Target, the chemotaxis protein CheE from Caulobacter: MSSARIYKVANRLADAVDVRFGLKLDAALARAHDAVREAQDGMMVSLREWVDEIEALCEQPEPDRARLAWLANGVLGVAGACGLGTLSRCGGLFGRAIELMSEHDDWRSDMALVYATALGRMLEGADRAAEEAAVLVSLEAMNQRLSAPPQV

Starting binder, an 89-residue minibinder: SDLEKVLKFFALLASILDDIYGEVSSEYANEETVKLLEELAKGIKKAFNIVVDEAEKNPKMVTDEYLEAKKKVEEKIEKVEKEIEKKKS

Backbone model:
């Protein structure tokens, strides 16, 4: 008759061990998520610096286009790895735009500033998915115009 | 469940590692980008080890499903590390 009580005590000890493990695992998952966030945050410093340099270069009428292309590629890659998909896409669109303007030997400072402004806006981390979508539509349309040969 | 939490976290790490690999393996990857992605990969590996070290304290966590997910992340870490070493010249 006492074996039923021994079984209940053993079951409660196993339950307590399971709860303690679950709490320890939750703490480890929290620390692991913090490690991921910390690593991604370290990359955000470089993204900010690169976008700031893009903005400064685009203010020049004849910027260093090779440097701009290098920076745009960095934004594309690093933002993508940080889960900043819209910023990454904007970086890619800018990189393609630089390539197209160079191929046509027709640098458009006004358009370059639009791309630089978009990158700055996307880096600020807006909570507005509609704004992000509108920016992408606008930049994609600009790239389409740049793909066509200069008219008139 | 505890297993589901770990598998979900491993899926997150795998997704980030796929993104890192895609960017490091790009013909347009520059030196500074590769250095930053290497630091990110180190942080991902650290986060992976934190969870593995705790999870494997409970033998009930070490299921076939857990081991398959763990192996997938380990393979992606190795793939990223190899590609980064190729780009350092």
């Amino acid at each position: 008759m006492s074996s039923a009580r021994i079984y209940k005590v053993a079951n409660r000890l196993a339950d307590a061990v399971d709860v303690r493990f679950g709490l320890k695992l939750d703490a480890a998952l929290a620390r692991a998520h913090d490690a991921v966030r910390e690593a991604q945050d370290g990359m955000m410093v470089s993204l900010r610096e690169w976008v700031d340099e893009i903005e400064a270069l685009c203010e020049q009428p004849e910027p260093d286009r090779a440097r701009l292309a290098w920076l745009a590629n960095g934004v594309l890659g690093v933002a993508g790895a940080c889960g900043l998909g819209t910023l990454s896409r904007c970086g890619g669109l800018f990189g393609r735009a630089i390539e197209l303007m160079s191929e046509h030997d027709d640098w458009r400072s006004d358009m370059a500033l639009v791309y630089a402004t978009a990158l700055g806006r996307m880096l600020e981390g807006a909570d507005r998915a509609a704004e992000e979508a509108a920016v992408l539509v606008s930049l994609e349309a600009m790239n389409q115009r740049l793909s066509a040969p200069p008219q008139v | 469940s505890d297993l589901e939490k770990v598998l979900k976290f491993f899926a997150l790490l795998a997704s980030i590692l796929d993104d890192i690999y895609g960017e490091v393996s790009s013909e347009y990857a520059n030196e500074e980008t590769v250095k930053l992605l290497e630091e990110l990969a180190k942080g991902i590996k650290k986060a992976f080890n934190i969870v593995v070290d705790e999870a494997e304290k409970n033998p009930k966590m070490v299921t076939d499903e857990y081991l398959e997910a763990k192996k997938k992340v380990e393979e992606k870490i190795e793939k990223v590390e190899k590609e980064i070493e190729k780009k350092k010249s």

The site on CheE is almost entirely helical. One stretch runs from Phe21 through Leu25, Leu29 and Ala32 to Val36, and a neighbouring patch includes Met43, Trp50, Trp70 and Ala81. The binder lays its first two helices across this largely nonpolar surface.

All structures and outcomes here are computed, and none is confirmed by experiment. Each trial makes one substitution in the reference, meaning the best design so far.

## Trial 1: A47V

Ala47, in the binder's second helix, rests against target Ala32. What happens when it becomes a branched valine?

Result: Predicted affinity falls, and Ala47 stays. Valine keeps Ala32 and reaches target Leu13, but other contacts go, including binder Leu37 with target Met43 and binder Leu40 with target Ala39. The extra bulk probably disturbs a close fit between helices.

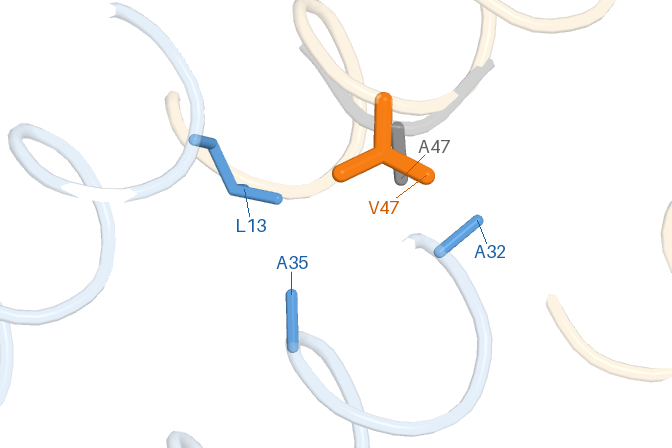
A47V near target Leu13, Ala32 and Ala35, with the old side chain gray, the new one orange and target residues blue. Throughout, dashed lines are the polar contacts of just the one model drawn; the description keeps to bonds found in a majority of the models.

## Trial 2: A29G

Ala29, in a binder loop, only grazes target Asn73. Does its methyl group matter?

Result: The design ranks about the same, so the reference stands. Glycine makes no steady target contact, and there was apparently little to lose.

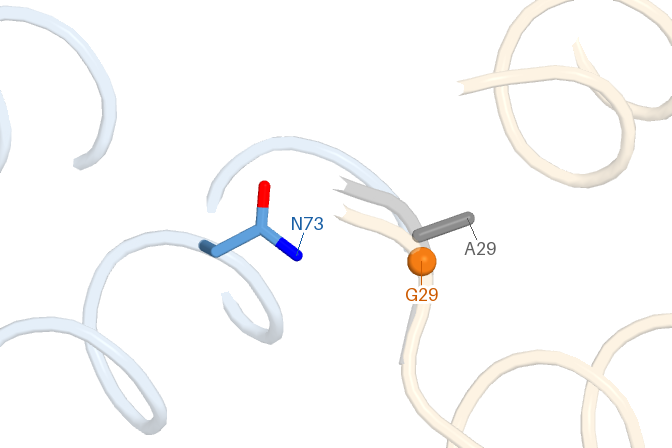
A29G beside target Asn73.

## Trial 3: L40Y

Leu40, in the binder's second helix, lies against target Ala39, Gln40, Met43 and Ala81. How does an aromatic tyrosine fare here?

Result: L40Y is predicted to improve binding and enters the reference. Tyrosine keeps all four partners, adds Cys82 and hydrogen-bonds to Gln40. Binder Asp19 and Glu23 also gain contact with target Ala81, while binder Leu36 replaces Leu37 against Met43. The broad ring likely fills the space between target helices more completely.

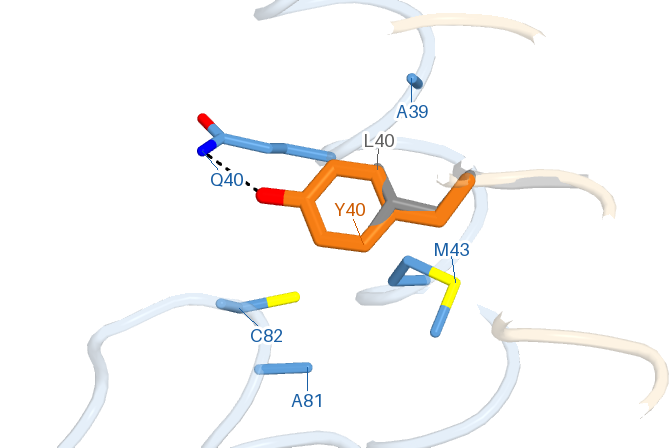
L40Y among target Ala39, Gln40, Met43, Ala81 and Cys82.

## Trial 4: D2E

Binder Asp2 touches target Phe21 and Leu25, with its negative charge close to that of target Asp26. What does a longer acidic side chain do?

Result: Predicted affinity holds steady, and Asp2 is retained. Glutamate adds Gly22 and no longer sits close to Asp26, which suggests that this repulsion costs little.

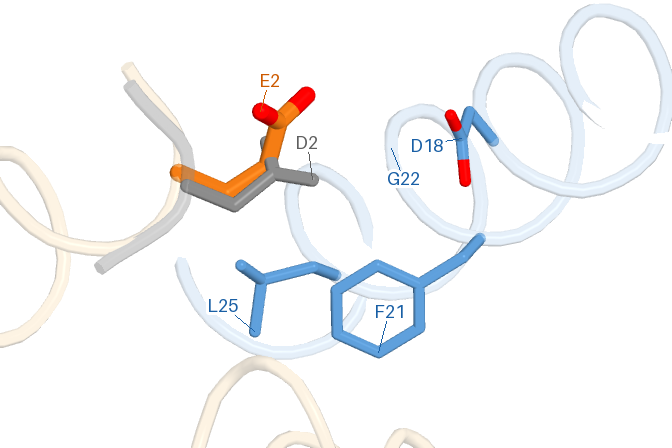
D2E near target Asp18, Phe21, Gly22 and Leu25.

## Trial 5: A47G

Back at binder Ala47, which meets target Ala32, what follows from removing the side chain?

Result: The substitution is predicted to be harmful and is dropped. Glycine only brushes Ala32 and Ala35, and the binder shifts. Its Asp2 leaves target Phe21 and Leu25, while its Phe10 meets target Ala32 and Val36. Since valine also ranks worse, alanine seems the right size to seat this helix, and glycine may also make the helix less stable.

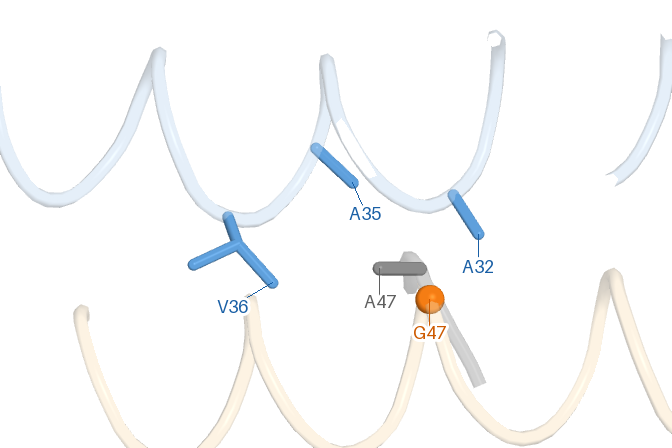
A47G near target Ala32, Ala35 and Val36.

## Trial 6: L13M

Leu13, in the binder's first helix, makes marginal contact with target Val36. Does a longer, more flexible methionine change anything?

Result: The ranking hardly moves, and leucine remains. Methionine does settle against Val36, but this one nonpolar contact appears too minor to register.

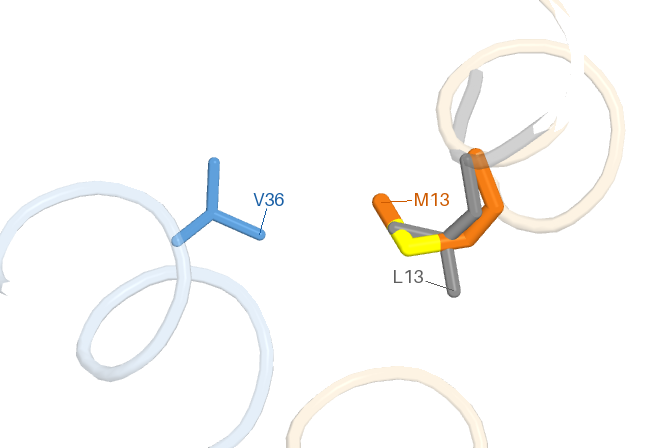
L13M beside target Val36.

## Trial 7: L36M

Binder Leu36, in the second helix, contacts target Met43, Ser46 and Trp50. How does methionine compare?

Result: L36M is predicted to be harmless, with no advantage to carry forward. It keeps those partners and adds Val78, while binder Asp2 loses target Phe21. Either nonpolar chain seems adequate for this patch.

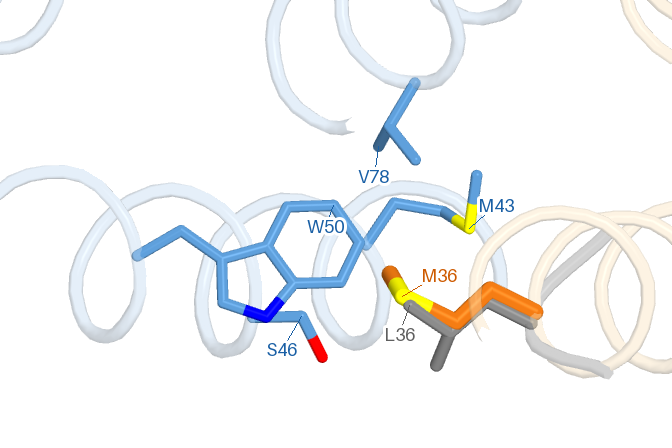
L36M among target Met43, Ser46, Trp50 and Val78.

## Trial 8: D19R

Asp19, in the binder's first helix, touches target Ala81. What comes of swapping this short acid for a long, positive arginine?

Result: Predicted affinity rises, and Arg19 joins Tyr40 in the reference. Arginine contacts Ala81 and Gly83 and hydrogen-bonds to the Ala81 backbone. Backbone carbonyls at the end of a helix often lack partners, so a long hydrogen-bond donor plausibly suits this spot. The gain comes despite two lost hydrogen bonds, from the binder's Tyr28 backbone to target Asn73 and from binder Tyr40 to target Gln40.

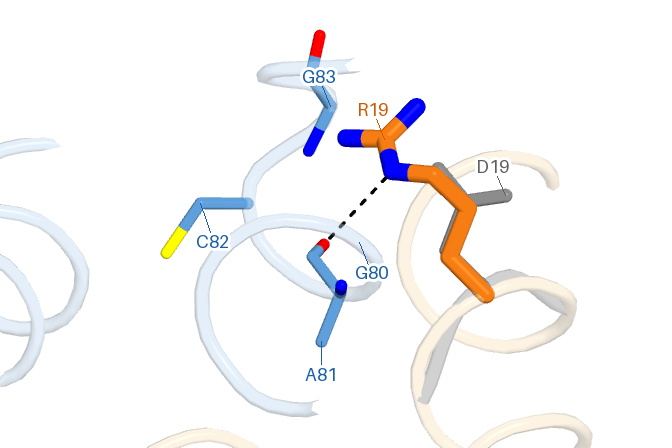
D19R near target Gly80, Ala81, Cys82 and Gly83.

## Trial 9: E54L

Glu54, late in the binder's second helix, lies along target Lys24, Leu25 and Ala28. What is the effect of a nonpolar leucine?

Result: Predicted binding is essentially unchanged, so Glu54 stays. Leucine keeps all three contacts and adds Phe21. Neither the charge nor the extra nonpolar surface appears decisive.

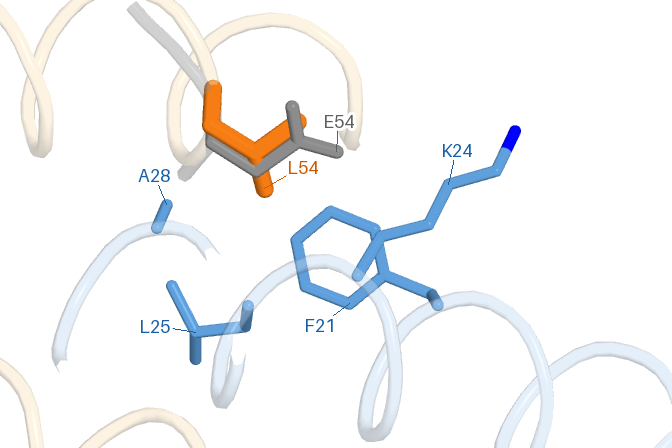
E54L near target Phe21, Lys24, Leu25 and Ala28.

## Trial 10: Y40F

Binder Tyr40 sits among target Ala39, Gln40, Met43, Ala81 and Cys82. Phenylalanine lacks only its hydroxyl, so does that group count?

Result: The two rank about equally, and tyrosine is kept. Phenylalanine touches the same five residues. This points to the ring as the source of the advantage over leucine, consistent with the reference having already lost its hydrogen bond to Gln40.

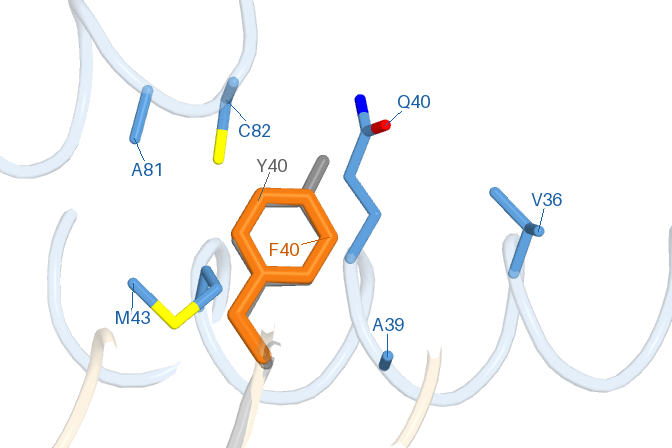
Y40F among target Val36, Ala39, Gln40, Met43, Ala81 and Cys82.

## Trial 11: N58L

Asn58, in the loop after the binder's second helix, leans on target Phe21. How does leucine do against that ring?

Result: The substitution is predicted to be neutral and is not adopted. Leucine also meets Phe21, and binder Lys60 gains a salt bridge with target Asp18. The contacts do not explain why this brings no benefit.

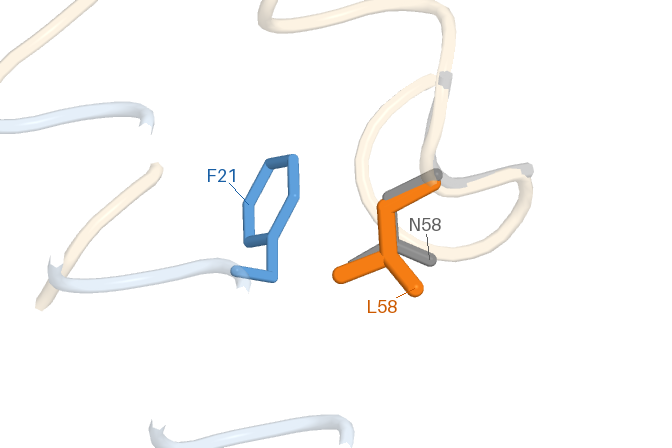
N58L beside target Phe21.

## Trial 12: A55I

Ala55, in the binder's second helix, only skims target Phe21 and Leu25. What does a larger isoleucine do here?

Result: Predicted affinity stays level, as does the reference. Isoleucine makes the same faint contacts, so the position probably points too far from the target for bulk to help.

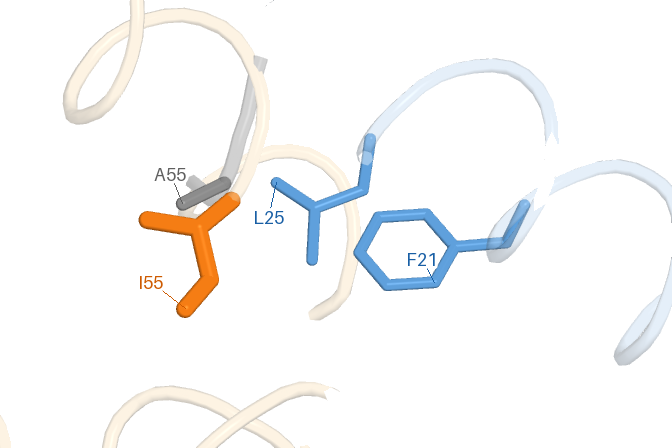
A55I near target Phe21 and Leu25.

## Trial 13: K46H

Binder Lys46, in the same helix, has slight contact with target Ala35. Does histidine behave differently?

Result: The design ranks much as before, and lysine remains. Histidine is just as loosely engaged with Ala35, suggesting a position at the margin of the interface.

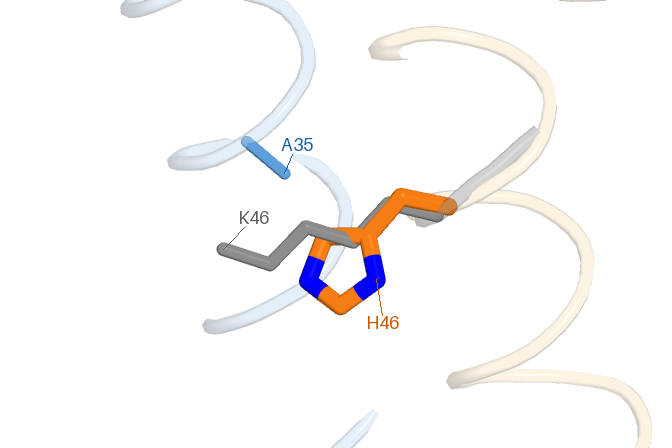
K46H beside target Ala35.

## Trial 14: E54P

Binder Glu54 still touches target Lys24, Leu25 and Ala28. What happens with proline, which cannot donate a backbone hydrogen bond to the helix?

Result: E54P is predicted to be harmless but no better, and is set aside. Only the Ala28 contact survives. Together with the leucine result, this implies that the side chain contributes little. Proline may be tolerated because the helix is about to end.

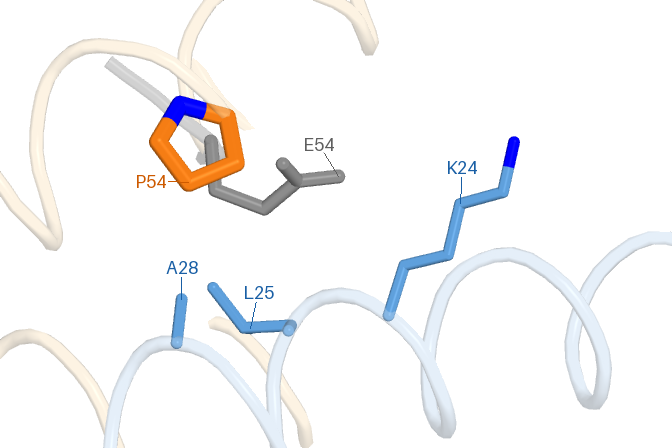
E54P near target Lys24, Leu25 and Ala28.

## Trial 15: R19V

Binder Arg19 contacts target Ala81 and Gly83 and hydrogen-bonds to the Ala81 backbone. How does a short, nonpolar valine compare?

Result: R19V is predicted to impair binding, so arginine stays. Valine touches only Ala81, and binder Phe9 loses target Val36. Binder Tyr40 gains hydrogen bonds to target Gln40 and the Ala81 backbone, without making up the difference. Like aspartate, valine probably lacks the reach and the side-chain donor that this spot favors.

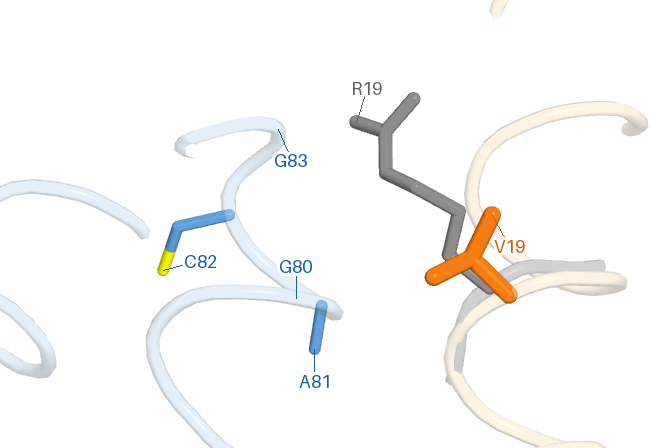
R19V near target Gly80, Ala81, Cys82 and Gly83.

## What CheE wants from a binder

The best design carries D19R/L40Y, ranks better than the start and has a confidently predicted interface.

Its sequence: SDLEKVLKFFALLASILDRIYGEVSSEYANEETVKLLEEYAKGIKKAFNIVVDEAEKNPKMVTDEYLEAKKKVEEKIEKVEKEIEKKKS

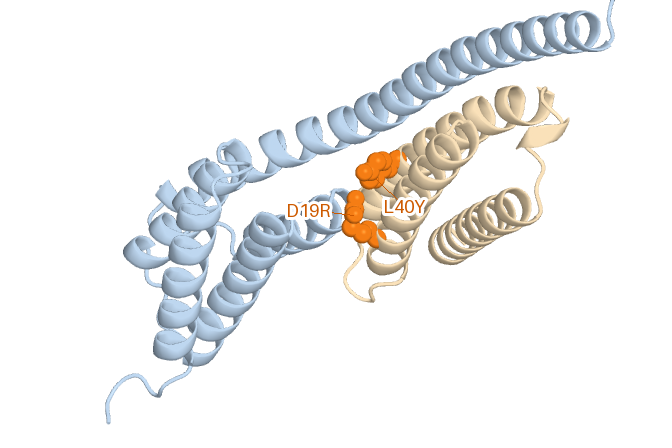
The final complex, with the target pale blue, the binder pale orange and the side chains that differ from the start as orange spheres.

The predictions favor three features in the binder. Position 40 takes an aromatic ring, tyrosine or phenylalanine, between target Met43 and Ala81. Position 19 does best with arginine, a long donor that reaches the target's Ala81 backbone. Position 47 prefers alanine opposite target Ala32.

Around these, either leucine or methionine at binder position 36 covers target Met43 and Trp50. Binder Phe9, Ile44, Ile50 and Val51 provide nonpolar packing along the target helix from Ala28 to Val36, and binder Lys5 pairs with target Asp26, though no trial tests these five.

The modelled results argue against valine or glycine at binder position 47, aspartate or valine at 19, and a return to leucine at 40. The substitutions tried at 2, 13, 29, 46, 54, 55 and 58 make little predicted difference, even when they add a contact.